Scientist: The target is a YCII-related domain-containing protein from Actinomycetes, possibly just one domain of it.

Target sequence: MPQNEMKAKPDERHSGAQKVVFLCFTEPISLSPEEMRPHLDAHKAWLAEMERSSVLFLAGPMLDENYRFSGSGLFVLRADSMSEAASIADADPFHANGIRKYKLVPWQINEGSMEIKASLSDGKFRLV

Starting minibinder, 64 residues long: SELAINLTPEQKVEKGREVAQAVKEYEMTGNEKKMRRKIKKVLKGLSDEQKDDVLLIAIVMLII

In silico complex, binder last:
């Protein structure tokens, strides 16, 4: 009897063609400095830990149709299920304290390419 | 200036966005002098508290 619950990722994760990640679309409920300031340091710590642990795959601010910062953003989260991704997103102090809200969408990565330039003598790399 | 005295929440957000844009342009071009000049212009005439508010908004826009 096959298992009827997949934790949001295919068994073929090693193939690269069916890797599932979670798009966390985050947007401000408030951009009030008074409301944000008490949580900003904790938010930065959450971000740093998520990136350090590789839970945060990619992140960045959204731009509007004039290429200006909207205040919204996208976190791309590595998680084993929708419920795990939600627990991760809930732990963001801005989400936990009602400063921002989010929506999660599971996203299957099927196509793409990535090039990384690593410079041996200076020990740095960047995406190209 | 008159704008500094009557800085609405929306005006703070717009000034924060302008600072964030200047930082992003610096990240893309390396032109620190231009960035500093733009930021100085945005913050001109603001109180210390208003500057702190505008810069906090800019940080949040850059790092979400």
């Amino acid at each position: 009897m096959p298992q009827n619950e997949m934790k949001a990722k295919p068994d073929e994760r090693h193939s690269g063609a069916q890797k599932v990640v979670f798009l966390c679309f985050t947007e401000p409920i408030s951009l009030s400095p008074e409301e944000m300031r008490p949580h900003l340091d904790a938010h930065k710590a959450w971000l740093a830990e998520m990136e350090r642990s590789s839970v945060l795959f990619l992140a960045g601010p959204m731009l509007d149709e004039n290429y200006r910062f909207s205040g919204s953003g996208l976190f791309v989260l590595r998680a084993d299920s929708m419920s795990e991704a939600a627990s991760i997103a809930d732990a963001d102090p801005f989400h936990a304290n009602g400063i921002r809200k989010y929506k999660l969408v599971p996203w299957q990565i099927n196509e793409g390419s990535m090039e990384i330039k690593a410079s041996l003598s200076d020990g740095k790399f960047r995406l190209v | 200036s008159e704008l500094a005295i009557n800085l609405t929440p929306e005006q703070k957000v717009e000034k924060g966005r302008e600072v964030a844009q200047a930082v992003k342009e610096y990240e893309m071009t390396g032109n620190e002098k231009k960035m500093r000049r733009k930021i100085k212009k945005v913050l001109k005439g603001l109180s210390d508290e208003q500057k702190d508010d505008v810069l906090l908004i800019a940080i949040v826009m850059l790092i979400i």

Where does the binder sit?

Colleague: Its first helix lies mainly along the target loop carrying Tyr67, Arg68 and Phe69. Its third helix meets a helical face running from target Pro33 to Leu47, and its last residue reaches the strands around target Gly60 and Phe75. All the structures and binding outcomes here are computed, not measured.

Scientist: The first trial makes the swaps R17D and D52E in the binder. What happens?

Colleague: Predicted affinity is far lower. Binder Arg17, in helix 1, rests against target Arg68 and Phe69 and hydrogen-bonds to the Phe69 backbone, while binder Asp52 only grazes target Arg37. An acid might seem a better neighbor for Arg68, but aspartate is short and its side chain cannot donate that bond. The variant has no reliable placement, so this is only a possible cause.

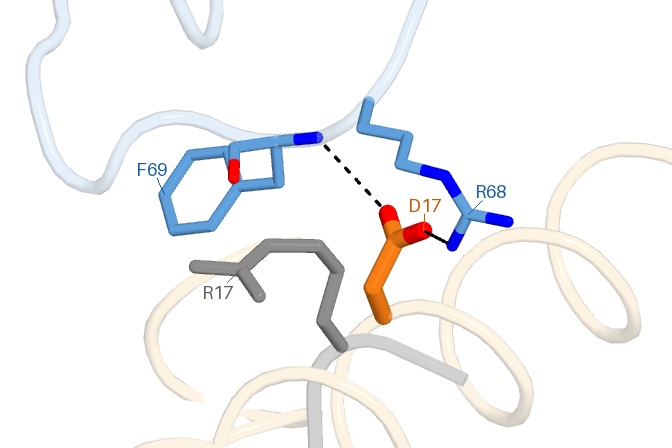
Binder swap R17D beside target Arg68 and Phe69, with the old side chain gray, the new one orange and target residues blue. Each close-up shows one of several predicted models, with close polar atoms joined by dashes; the description keeps to bonds found in a majority of the models.

Scientist: What about E14H, R17E and D52T?

Colleague: That ranks far below the start, which remains the incumbent. The swaps remove binder Arg17 and the salt bridge from binder Glu14 to target Arg68. Both changes could loosen helix 1, but the modeled complex is too uncertain to show new contacts.

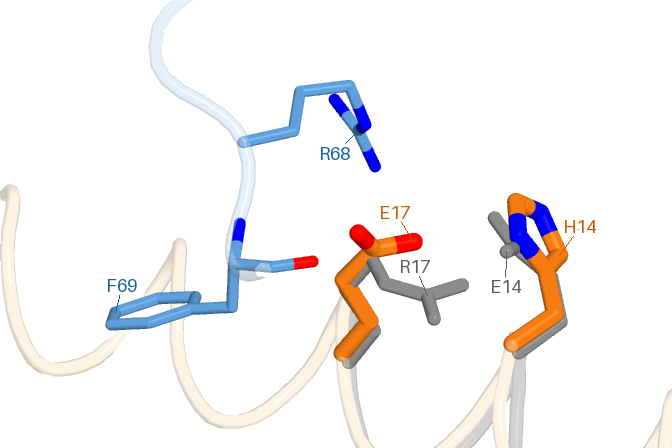
Binder swaps R17E and E14H near target Arg68 and Phe69.

Scientist: And R17L with L56Y?

Colleague: A large predicted loss, again without a trustworthy structure. Leucine lacks the hydrogen-bonding group of binder Arg17. In helix 3, binder Leu56 nestles against target Met36, Arg37 and Leu40, where tyrosine may be too bulky. Either swap could be responsible.

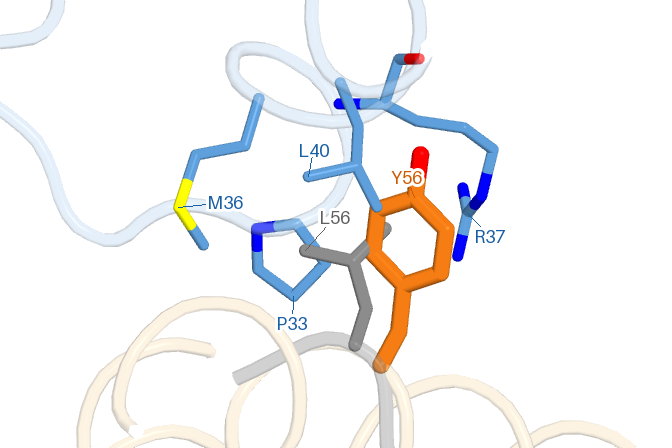
Binder swap L56Y among target Pro33, Met36, Arg37 and Leu40.

Scientist: How do K24Y, V60F and I64M fare together?

Colleague: Predicted affinity is higher, and this becomes the incumbent. Where binder Lys24 touches only target Phe69, tyrosine also reaches Leu63 and Tyr67. Binder Phe60 keeps valine's contacts with target Met36 and Phe94, adding Pro28, Leu31, Ile99 and Arg100. Binder Met64 stays on the strands, its backbone now bonding to target Arg100 as well as His43. Extra buried surface may help, but this trial cannot say which swap matters.

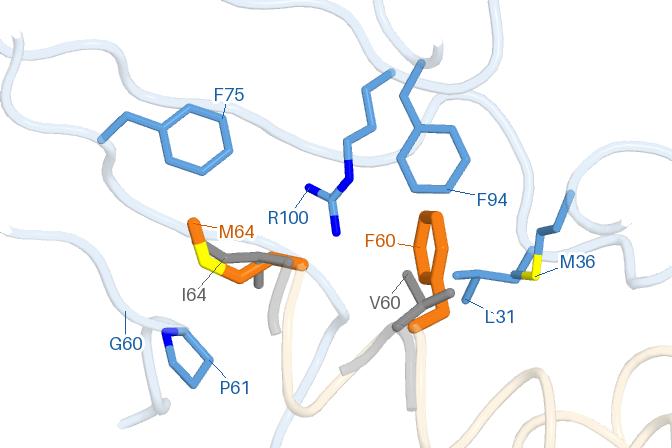
Binder swaps I64M and V60F with target Leu31, Met36, Pro61, Phe75, Phe94 and Arg100.

Scientist: What does M64I do alone?

Colleague: The ranking is about the same, so binder Met64 stays. Isoleucine loses the backbone bond to target Arg100 but still touches that residue, and keeps target His43, Gly60, Pro61, Gly73 and Phe75 as partners. Either hydrophobic side chain seems to fit.

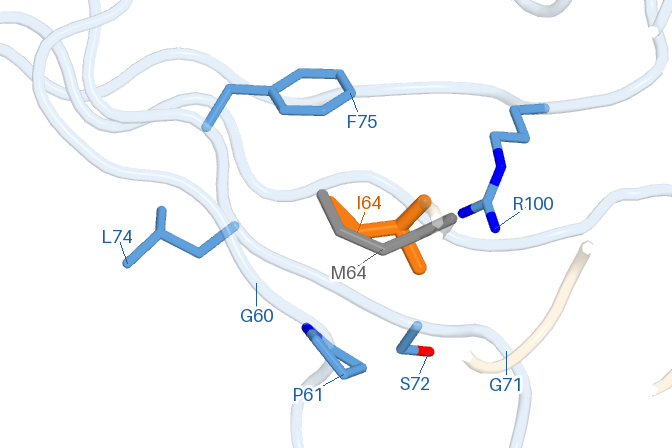
Binder swap M64I against target Gly60, Pro61, Phe75 and Arg100.

Scientist: And Q21I?

Colleague: It ranks lower. Binder Gln21, in helix 1, hydrogen-bonds to the backbone of target Tyr67 and Phe69. Isoleucine still leans on target Arg68 and Phe69 but has no amide for those bonds, which probably explains the loss.

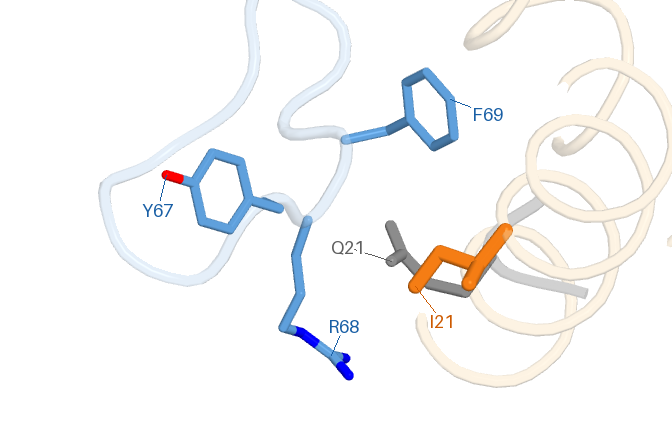
Binder swap Q21I beside target Tyr67, Arg68 and Phe69.

Scientist: What comes of E14I, I57K and F60V?

Colleague: Predicted affinity is much lower. The binder gives up the Glu14 salt bridge, shrinks position 60, and puts a charge where Ile57 covers target Pro33 and Met36. Lysine may suit that nonpolar patch poorly, but with no dependable pose and simultaneous swaps, the cause stays open.

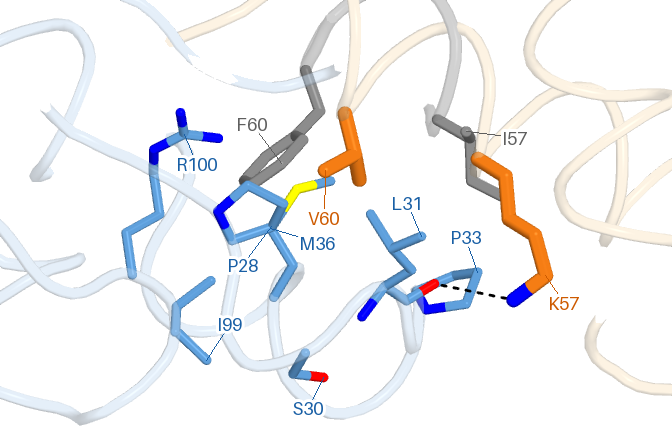
Binder swaps F60V and I57K near target Leu31, Pro33, Met36 and Ile99.

Scientist: Suppose the swaps are V13E, L56E and F60L.

Colleague: The design ranks far lower. Binder Glu13 touches target Leu31, as valine does. Binder Glu56 gains a salt bridge to target Arg37 but loses Leu40, Leu60 covers less of the target than phenylalanine, and binder Ile57 leaves target Met36. Placing acids against nonpolar surface plausibly costs more than the bridge returns.

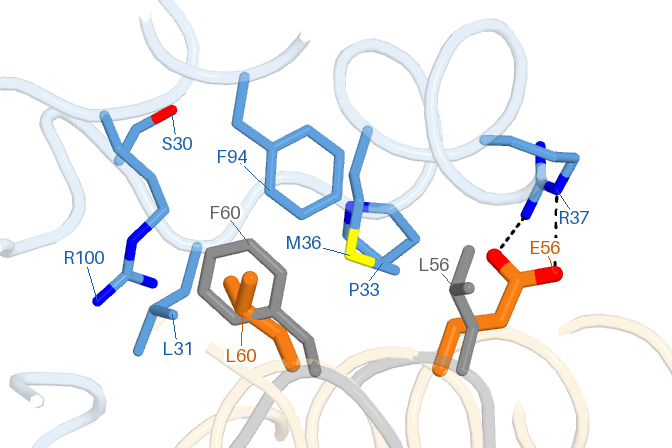
Binder swaps F60L and L56E with target Leu31, Met36, Arg37 and Phe94.

Scientist: How about Y24F with D53R?

Colleague: That pair brings a large predicted loss. Binder Phe24 keeps all of tyrosine's partners. In helix 3, replacing Asp53 with arginine trades a salt bridge to target Arg37 for one to target Glu34. Binder Asp52 picks up Arg37, and binder Ile57 slips off target Met36. The charge reversal looks the likelier cause, though the contacts hardly explain so large a drop.

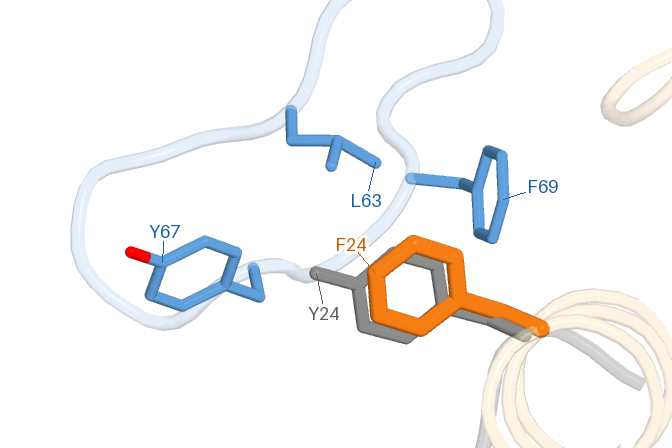
Binder swap Y24F against target Leu63, Tyr67 and Phe69.

Scientist: What about F60V by itself?

Colleague: It ranks higher and becomes the incumbent. Binder Val60 keeps only target Met36 and Phe94. Binder Ile63 gains target Leu47, while binder Leu56 and Ile57 lose target Pro33 and Met36, respectively. Perhaps the smaller side chain lets helix 3 settle better, despite touching less. Since position 64 makes little difference, the earlier predicted gain now points to K24Y.

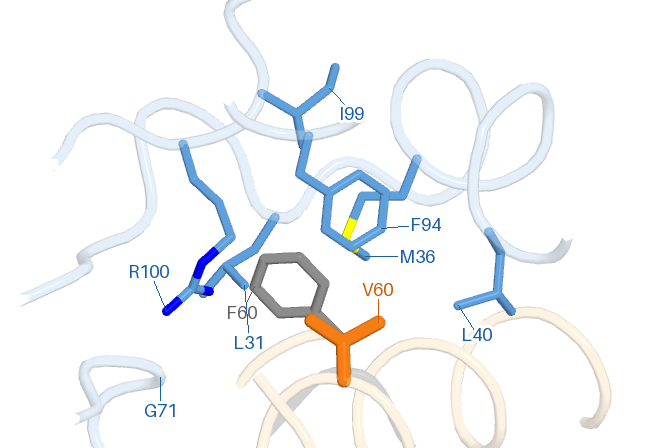
Binder swap F60V among target Leu31, Met36, Phe94, Ile99 and Arg100.

Scientist: And Y24F with I59E?

Colleague: A predicted gain, so both swaps carry forward. Binder Phe24 sits on target Leu63, Tyr67 and Phe69 just as tyrosine does, suggesting the hydroxyl is dispensable. In helix 3, Ile59 scarcely reaches target Lys44, whereas glutamate forms a salt bridge with it. That pairing is the likely benefit, though it is not tested alone.

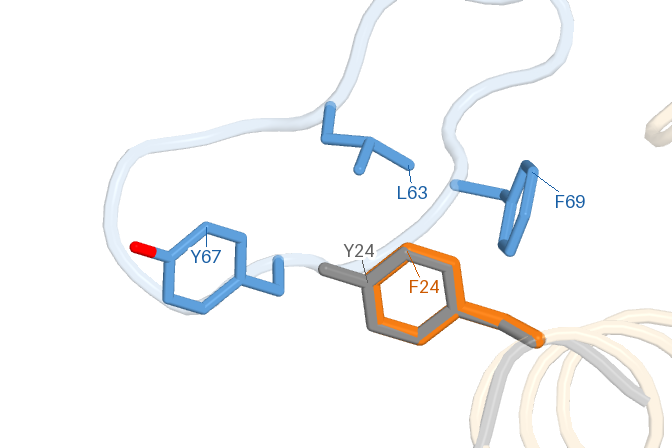
Binder swap Y24F beside target Leu63, Tyr67 and Phe69.

Scientist: How does M64I do on this incumbent?

Colleague: Predicted affinity is essentially unchanged, and methionine stays. Isoleucine exchanges contact with target Ala59 for Leu74 and drops the backbone bond to target Arg100, while retaining the one to His43. That Arg100 bond again appears to add little.

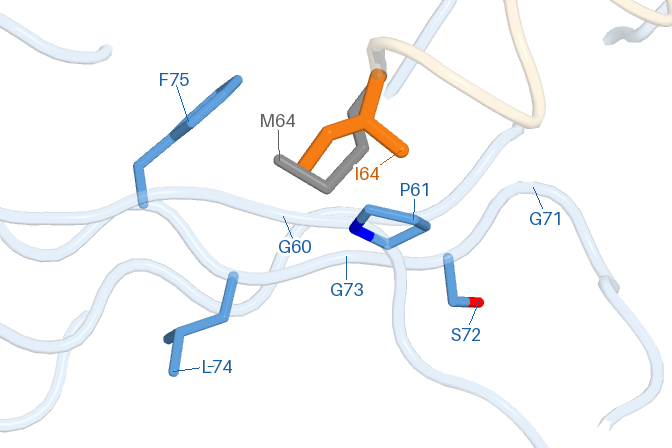
Binder swap M64I near target Gly60, Pro61, Gly73, Leu74 and Phe75.

Scientist: What follows from L56F and I63S?

Colleague: A far lower rank. Binder Phe56 keeps leucine's partners and adds target Pro33, but Ser63 makes no lasting contact where isoleucine lies along target Lys44. Elsewhere, binder Gln21 loses its bond to target Phe69, Val60 leaves target Phe94, and Met64 loses its bond to target Arg100. Adding bulk at one point of helix 3 and removing it at another may tilt the binder.

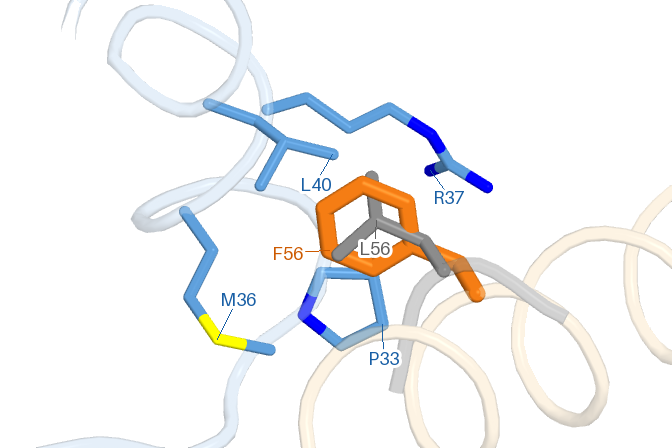
Binder swap L56F against target Pro33, Met36, Arg37 and Leu40.

Scientist: Where do R17W and A20Q rank?

Colleague: Far below the incumbent. Binder Trp17 still touches target Arg68 and bonds to the Phe69 backbone, but no longer packs against Phe69. Binder Gln20 touches that residue, as alanine does. Neighboring Gln21, however, loses both its bonds to the target backbone and its Phe69 packing, so the larger side chains may be crowding it away.

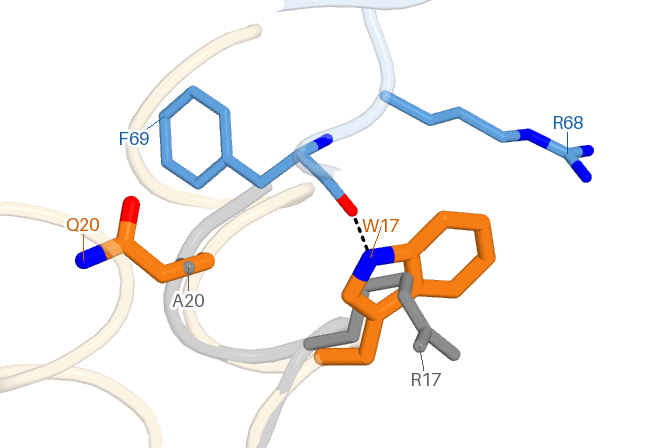
Binder swaps R17W and A20Q beside target Arg68 and Phe69.

Scientist: And R17K with M61D?

Colleague: The predicted loss is large. Binder Lys17 leaves target Arg68 and moves its hydrogen bond from the backbone of target Phe69 to that of Ser70. In helix 3, Asp61 sets a charge against Phe69 in place of methionine's nonpolar chain, probably a poor match. Binder Gln21 also loses its Phe69 bond, Phe24 leaves target Tyr67, and Val60 leaves target Met36. Both swaps may contribute.

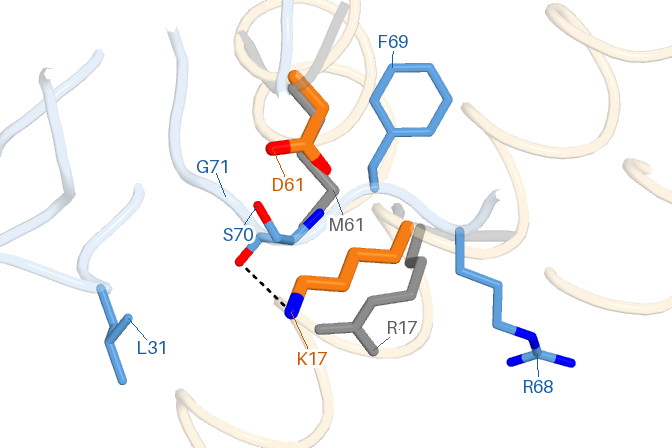
Binder swaps R17K and M61D near target Arg68, Phe69 and Ser70.

Scientist: What do Q21E, V60I and M64I give?

Colleague: Lower predicted affinity. Binder Glu21 forms a salt bridge with target Arg68 but lacks glutamine's bonds to the loop backbone, and binder Phe24 loses target Leu63 and Tyr67. Binder Ile60 adds target Leu40, while Ile64 repeats its previous contacts. Together with Q21I, this suggests the amide matters, although V60I could share the cost.

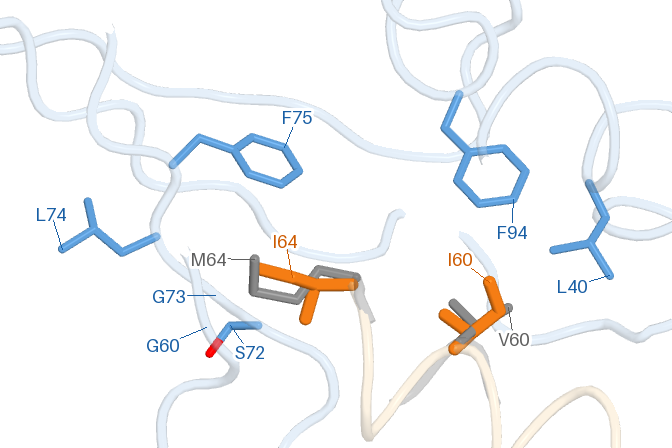
Binder swaps M64I and V60I with target Leu40, Gly60, Leu74, Phe75 and Phe94.

Scientist: Which design is best overall?

Colleague: The one carrying K24F, I59E and I64M relative to the start. It ranks far higher than the start, and its interface is predicted with confidence.

Final sequence: SELAINLTPEQKVEKGREVAQAVFEYEMTGNEKKMRRKIKKVLKGLSDEQKDDVLLIAEVMLIM

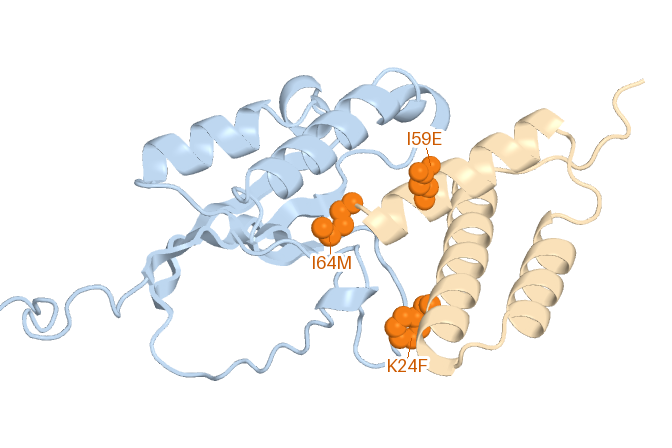
The whole final complex, with the target pale blue, the binder pale orange and side chains that differ from the start as orange spheres.

Scientist: So what does this target want from a binder?

Colleague: The predictions favor surrounding target Phe69 with an aromatic ring at binder position 24, small Ala20, and nonpolar Met61 and Leu62. Binder Arg17 and Gln21 supply hydrogen bonds to that loop's backbone. On the helical face, they favor moderately sized hydrophobic residues at binder Leu56, Ile57, Val60 and Ile63, with either methionine or isoleucine at 64 against the strands. Binder acids Glu14, Asp53 and Glu59 pair with target Arg68, Arg37 and Lys44, respectively.

Single swaps argue against removing the Gln21 amide or putting phenylalanine at 60. Combined swaps argue, less directly, against replacing Arg17, reversing the charge at 53, putting a ring at 56, or charging the binder's nonpolar contact positions.